Client: The target is an MmcQ/YjbR family DNA-binding protein from Pantoea: MTKTVTAILPGDVVQVINVDDKDDQANFRGDNGAVLSLPIVPYDVDGQQHHISIYSDDIPDERIKEAIRTGR

The starting nanobody, numbered sequentially along its chain, is: QVQLQESGGGLVQAGGSLRLSCVASGRTISNDLMVWFRQAPGKERKFVAAIQVGGTLYAESVKGRFTISRDNAKNTVHLQMNSLKPEDTAVYYCHSVDFRSRRSYWGKGTQVTVSS

The predicted pose of the binder on its target:
């Protein structure tokens, strides 16, 4: 029981990960074992629900859609 | 009204050090994702370092030279920059992001100039 999450991290780094369906946060490894946590939220693209974890509301909607479609 | 104010920039010789500060007012940043970006003339804004509760992330070009830290008592984030290179010359911007809403804010920037 997993869900696919598209994440956008600082530096325009896109990651596509699978997490437990009940998770509401995604964790990302930093340097020396440090962890960054970002909320997982639903995101609609053309009537299909996706899951995203983006670091800032300053990311344009078009960039989010591109990241979902391409994984980049 | 939320404001971020960067300080600590200036002119320094290659190999030198600077410490940047970003002081926030209008919100408490202790649980925010805090990010430093930099923008060199004619270039796009680039990620430098980020900090969230106990976690840090660095751009590869600054690892081992720069350290991001947070002083929650002063509602301030710091960037300690050591072993500075001319390539580090840029305007440095502080960016804060509310963990829950992901609403974000930018400072106005502070100039760092590293002479060779």
């Amino acid at each position: 029981m997993t869900k696919t999450v598209t994440a956008i991290l600082p530096g325009d780094v896109v990651q596509v990960i699978n997490v437990d369906d009940k998770d509401d946060q995604a964790n990302f490894r930093g340097d020396n074992g440090a962890v960054l946590s970002l909320p997982i939220v639903p995101y609609d693209v053309d009537g299909q629900q996706h899951h995203i974890s983006i670091y800032s509301d300053d990311i344009p909607d078009e960039r989010i859609k591109e990241a979902i479609r391409t994984g980049r | 009204q939320v404001q971020l104010q960067e300080s600590g920039g200036g002119l320094v010789q290659a190999g030198g050090s600077l410490r940047l500060s970003c002081v926030a007012s209008g919100r408490t940043i202790s649980n925010d994702l805090m990010v430093w970006f930099r923008q060199a003339p004619g270039k796009e804004r680039k990620f430098v370092a980020a900090i969230q509760v106990g976690g840090t992330l660095y751009a590869e070009s600054v690892k081992g030279r720069f350290t991001i830290s947070r002083d929650n008592a002063k509602n301030t984030v710091h960037l300690q920059m050591n072993s500075l290179k001319p390539e580090d010359t840029a305007v440095y911007y502080c960016h804060s992001v509310d963990f829950r809403s992901r609403r974000s804010y930018w400072g106005k920037g502070t100039q760092v100039t590293v002479s060779s």

Consultant: All structures and changes in binding discussed here come from computation, not measurement.

Client: What does V97L do in CDR3?

Consultant: It is expected to help greatly. The binder's Val97 rests against target Ser56, whereas the longer leucine reaches target Tyr55, which binder Val35 now touches too. Binder Arg102 and Ser104 give up some contacts, but better nonpolar packing around the tyrosine ring probably outweighs that. This becomes the template.

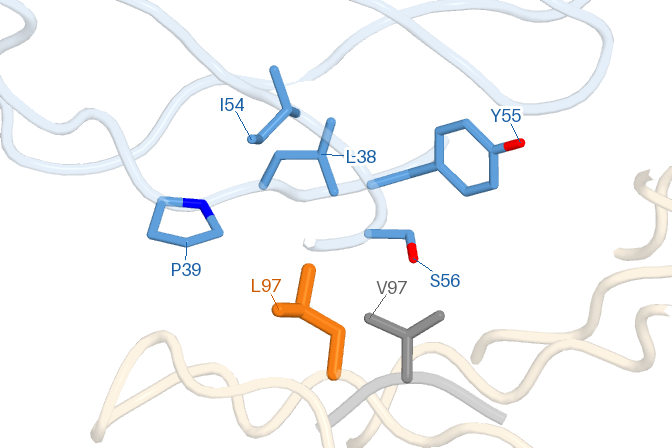
V97L near target Tyr55 and Ser56, with the old side chain gray, the new one orange and target residues blue. Dashes in these pictures mark polar contacts in a single prediction; some don't hold up in repeat predictions, and the text doesn't count them.

Client: And A50F, in CDR2, together with L97I?

Consultant: The pair is predicted to bind far worse, and no reliable complex emerges. In the template, binder Ala50 meets target Pro10 and Leu97 meets target Tyr55. A bulky ring or a differently branched chain could disturb those fits, but I can't separate the two.

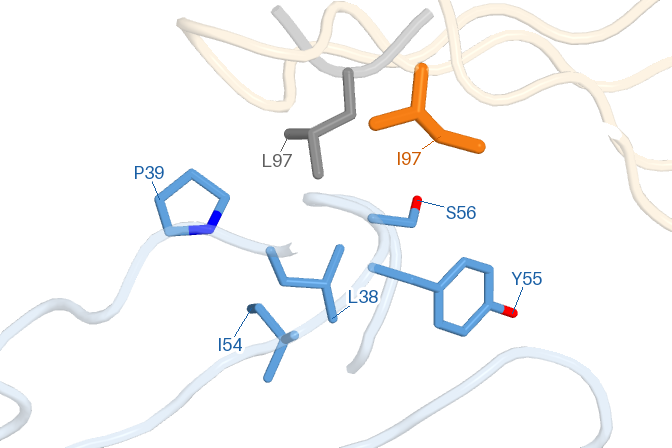
L97I beside target Ile54, Tyr55 and Ser56.

Client: How about H95F?

Consultant: It underperforms badly in silico, with no dependable binding mode. His95, in the binder's CDR3, lies against target Ser56 and hydrogen-bonds to it. Phenylalanine offers a ring without a donor or acceptor, which suggests the polar interaction matters.

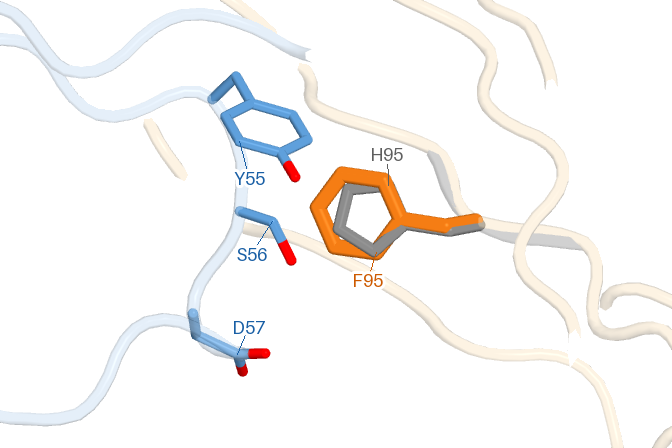
H95F overlaid on the template's pose, by target Tyr55, Ser56 and Asp57.

Client: What if L97F comes with S104H?

Consultant: That is expected to hurt severely, and the placement becomes uncertain. Binder Leu97 sits on target Tyr55, while Ser104, also in CDR3, hydrogen-bonds to the backbone of target Asp57. Either new ring might crowd this stretch.

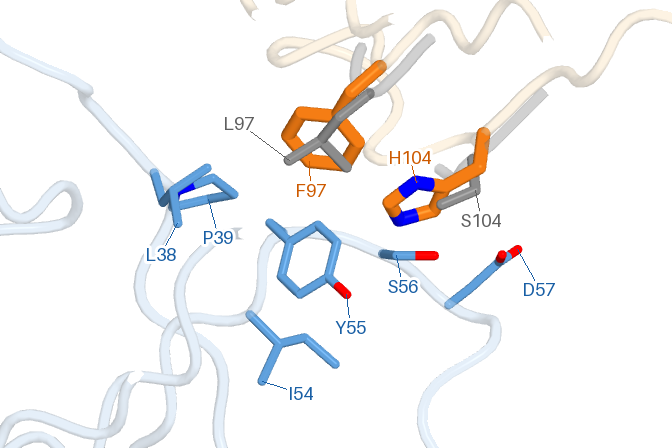
L97F and S104H along target Tyr55, Ser56 and Asp57.

Client: L57V with L97Y?

Consultant: Binding is predicted to be much worse. In CDR2, binder Leu57 spans target Pro10 and Leu36, but the shorter valine reaches only Leu36. Binder Tyr97 covers target Tyr55 and Ser56, while binder Val35 loses Tyr55. New hydrogen bonds to target Asp31 and Ser56 apparently don't compensate, and neither mutation can be blamed alone.

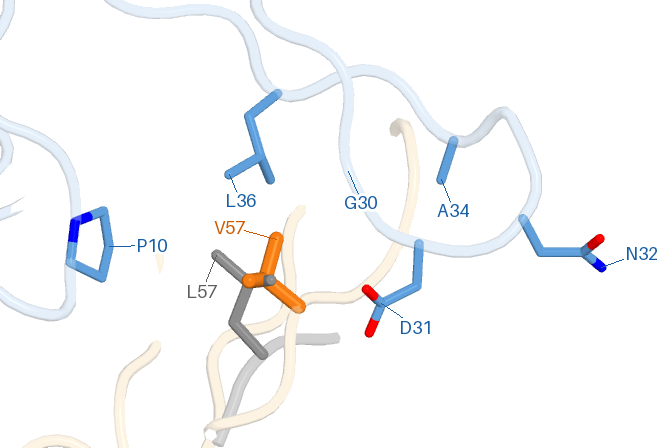
L57V near target Pro10 and Leu36.

Client: What happens with Q52V?

Consultant: In silico, it underperforms by a wide margin. Gln52, in the binder's CDR2, hydrogen-bonds to the backbone of target Ser37. Valine touches target Leu36 instead and cannot make that bond, and binder Gly54 also loses its backbone bond to target Val35. This strand seems to need a polar partner.

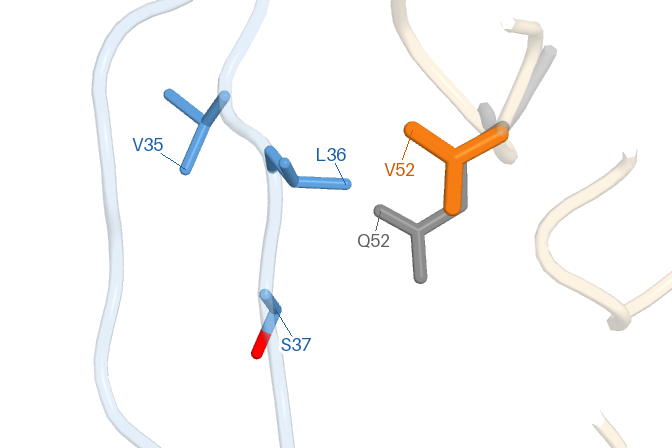
Q52V against target Val35, Leu36 and Ser37.

Client: Suppose L33D is combined with G54V.

Consultant: They are expected to hurt a great deal, leaving no credible docked structure. Leu33, in the binder's CDR1, lies on target Tyr55, where a charged aspartate would plausibly be a poor substitute. Valine could also alter how binder position 54 meets target Val35, so the cause stays open.

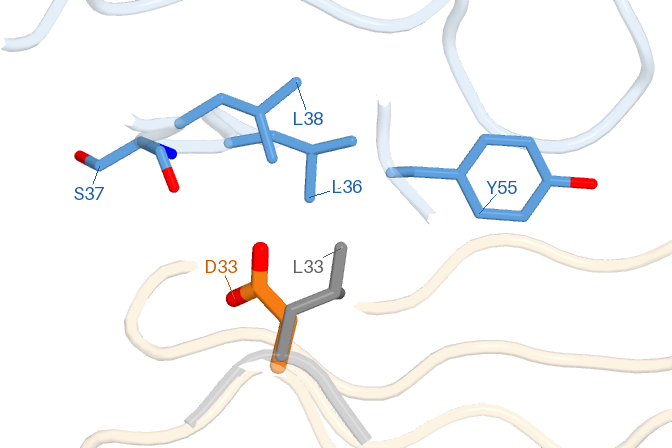
L33D superimposed on the template's pose, near target Leu38 and Tyr55.

Client: And A50F, G54V and R102F together?

Consultant: This candidate is predicted to bind far worse. Binder Phe50 meets target Leu36 in place of Pro10, and Val54 only grazes target Val35, without glycine's backbone bond. Phe102 keeps the arginine's contacts with target Pro39 and Val41. Binder Leu33 and Phe99 also lose packing, so the damage spreads beyond the mutated sites.

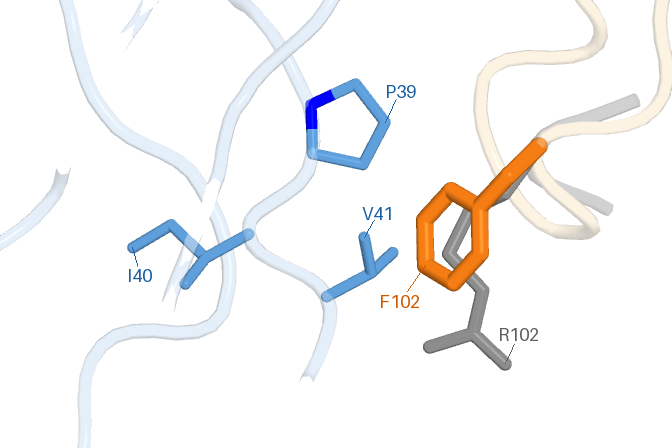
R102F beside target Pro39 and Val41.

Client: What about L57Y alone?

Consultant: It underperforms heavily in silico. Binder Tyr57 keeps target Leu36, adds Ala34, and hydrogen-bonds to the backbone of Val35 and Leu36, but it leaves target Pro10. My inference is that these additions can't replace leucine's nonpolar bridge between Pro10 and Leu36.

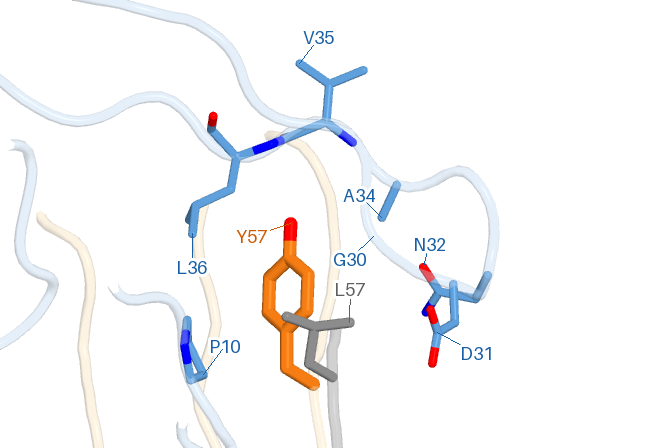
L57Y among target Pro10, Ala34, Val35 and Leu36.

Client: L57G?

Consultant: Much worse binding is predicted, with no trustworthy pose. Glycine removes the binder side chain that joins target Pro10 and Leu36, and may loosen CDR2 as well.

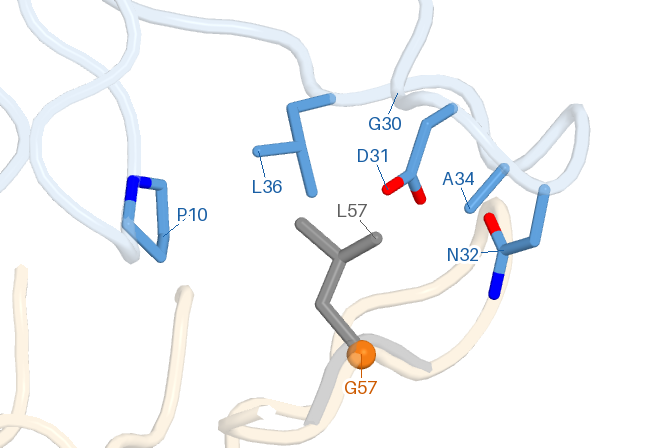
L57G laid onto the template's pose, near target Pro10 and Leu36.

Client: And L57M?

Consultant: It is predicted to bind about as well as the template. Methionine, flexible and nonpolar, touches both target Pro10 and Leu36, as leucine does, which supports the bridging explanation. The template keeps Leu57.

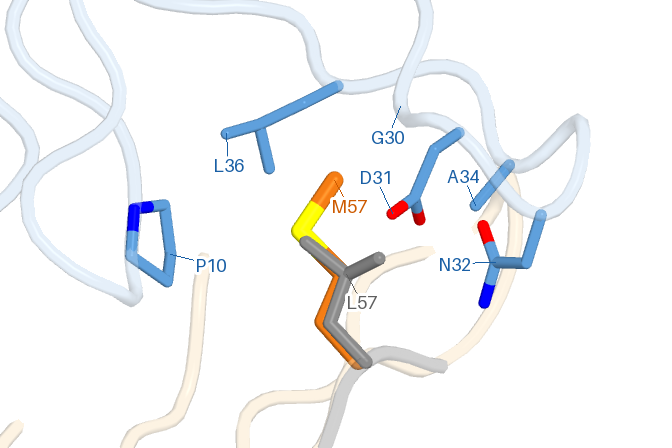
L57M by target Pro10 and Leu36.

Client: How does G54V fare with G55A?

Consultant: The pair outperforms the template in silico. Binder Gly55 scarcely reaches the target, whereas alanine's methyl group settles against target Ala34, Val35 and Leu36. Binder position 54 switches its backbone bond from target Val35 to Asn32, and Thr56 and Tyr58 gain backbone bonds to target Asp31. Some contacts go, including binder Arg45's salt bridge to target Asp58. A snugger, less flexible CDR2 may explain the gain, though the credit is shared. Both mutations enter the template.

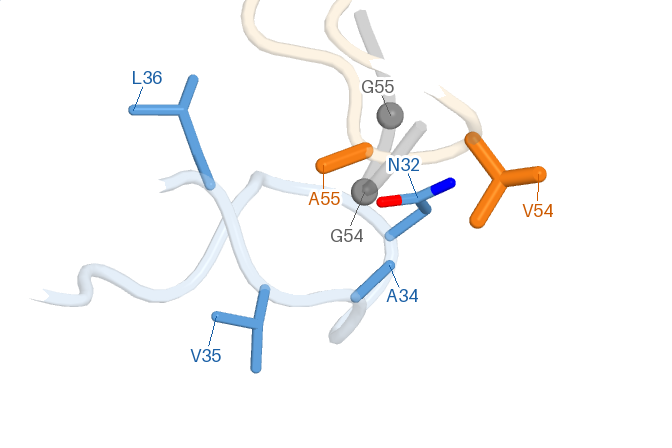
G54V and G55A next to target Asn32, Ala34, Val35 and Leu36.

Client: What does S104T do?

Consultant: It is expected to hurt considerably. Binder Ser104 hydrogen-bonds to target Ser56 and Asp57, with backbone atoms taking part. Threonine keeps a bond to Asp57 but loses the Ser56 and backbone links. Its extra methyl may fit poorly in this arrangement of CDR3.

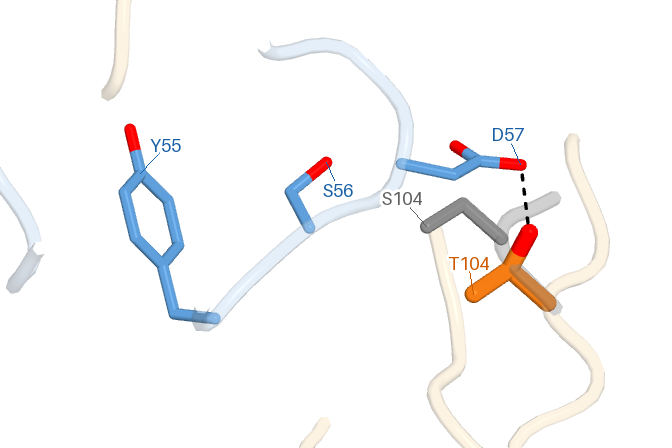
S104T near target Ser56 and Asp57.

Client: And L97S, S101R and S104T as a set?

Consultant: Together they are predicted to bind better. Binder Ser97 trades leucine's packing for a hydrogen bond to the backbone of target Tyr55, and binder Phe99 now packs against that tyrosine. Thr104 bonds to target Asp58, and binder Arg102 forms a salt bridge with target Asp57. Position 101 has no lasting target contact before or after. Since S104T alone is unfavorable, its effect probably depends on the surrounding loop. All three join the template.

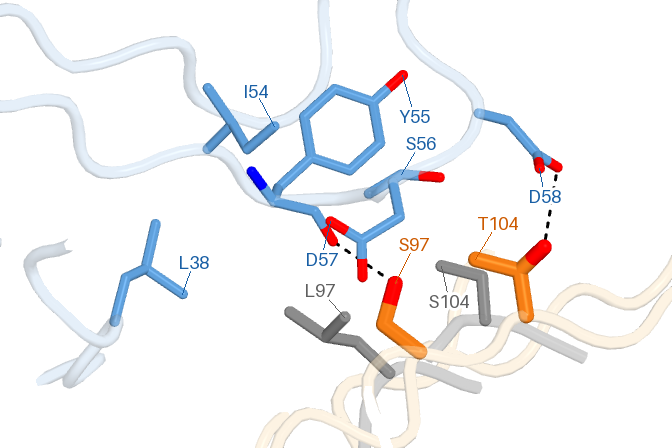
L97S and S104T along target Tyr55, Ser56, Asp57 and Asp58.

Client: What about T104K?

Consultant: It underperforms sharply in silico. Lysine replaces threonine's hydrogen bond to target Asp58 with a salt bridge, and binder Arg45 gains one too. However, binder Ser97 shifts from the backbone of target Tyr55 to that of Asp57, and Phe99 leaves target Leu38. Matching the charge apparently doesn't repay rearranging the loop.

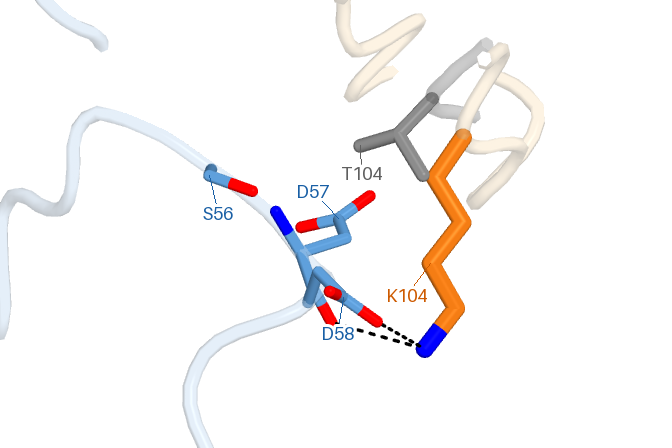
T104K by target Asp57 and Asp58.

Client: A50F on its own?

Consultant: It is expected to hurt a lot. Binder Phe50 keeps alanine's contact with target Pro10 and adds Leu36, but binder Leu57 loses target Pro10 and Gly30, and Ala55 loses target Val35. The ring seems to displace its own neighbors.

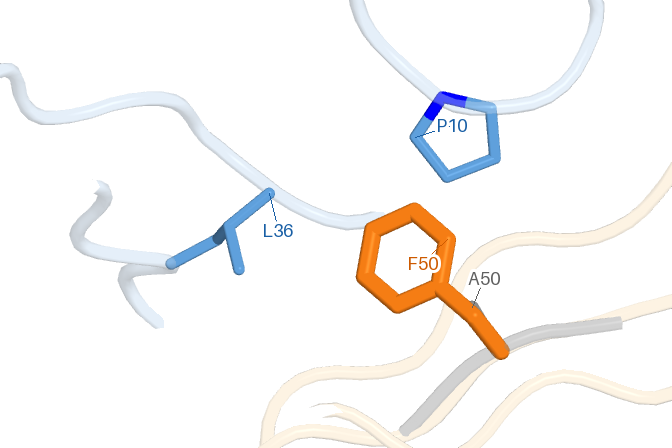
A50F beside target Pro10 and Leu36.

Client: How about A55W, L57R and R102E?

Consultant: Predicted binding is far worse, and no convincing complex forms. Tryptophan may be too large for binder Ala55's place against target Ala34, Val35 and Leu36. Arginine brings charge to Leu57's nonpolar site, and glutamate could repel target Asp57, the partner of binder Arg102. Any of these might be responsible.

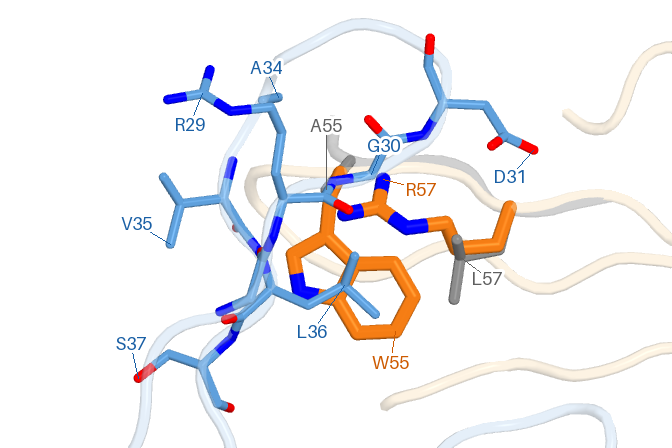
A55W and L57R overlaid on the template's pose, near target Gly30, Ala34, Val35 and Leu36.

Client: And V54G, A55G and S97A?

Consultant: This candidate underperforms in silico. Binder Gly54 retains the backbone bond to target Asn32, but Gly55 merely brushes the residues that alanine packs against. Ala97 lacks the hydroxyl that bonds to the backbone of target Tyr55, and binder Arg102 and Thr104 lose their polar links to target Asp57 and Asp58. Both loops seem to loosen, so the template stays.

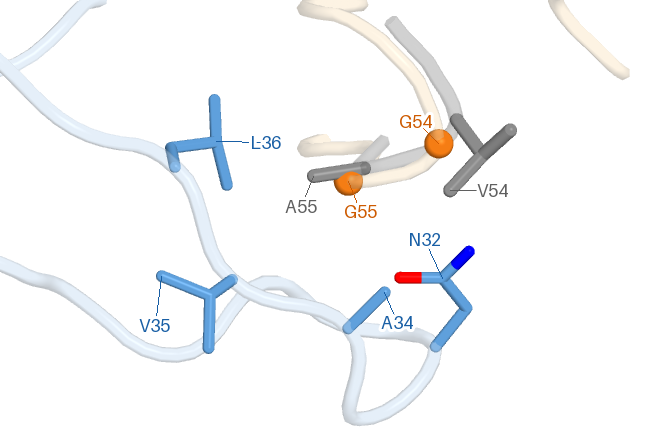
V54G and A55G near target Asn32, Ala34, Val35 and Leu36.

Client: Which design comes out best overall?

Consultant: The one carrying G54V, G55A, V97S, S101R and S104T relative to the start. It is predicted to bind far better than the starting nanobody, with a confidently modelled interface.

Its sequence is: QVQLQESGGGLVQAGGSLRLSCVASGRTISNDLMVWFRQAPGKERKFVAAIQVVATLYAESVKGRFTISRDNAKNTVHLQMNSLKPEDTAVYYCHSSDFRRRRTYWGKGTQVTVSS

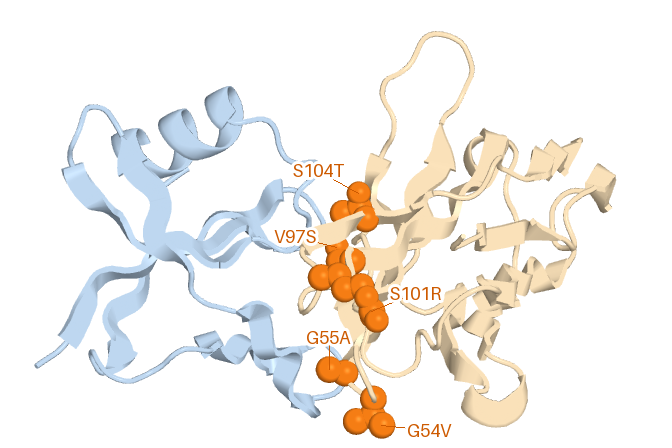
The whole final complex, with the target pale blue, the binder pale orange and side chains that differ from the start as orange spheres.

Client: So what does this target want from a binder?

Consultant: Around target Pro10 and Ala34 to Leu36, the predictions favor closely fitted nonpolar side chains: alanine at binder position 50, leucine or methionine at 57, and Ala55 accompanied by Val54. Binder Gln52 supplies a polar partner for the backbone of target Ser37. Binder Phe47 against target Pro10 and Lys63 paired with target Asp31 also contribute contacts, though neither is varied.

At target Tyr55, they favor nonpolar cover, provided by binder Leu33, Phe37 and Phe99. Position 97 can pack as leucine or, alongside Arg101 and Thr104, hydrogen-bond as serine. Target Ser56, Asp57 and Asp58 call for polar partners: binder His95, a positive Arg102, Trp106's ring NH, and a small hydroxyl side chain at 104, chosen to suit the rest of CDR3.

The predictions argue against aromatic rings at binder positions 50 and 57, stripping the side chain from 57, nonpolar replacements at 52 and 95, and lysine at 104. Several candidates gain contacts yet are predicted to bind worse, so judge each new contact by what it displaces.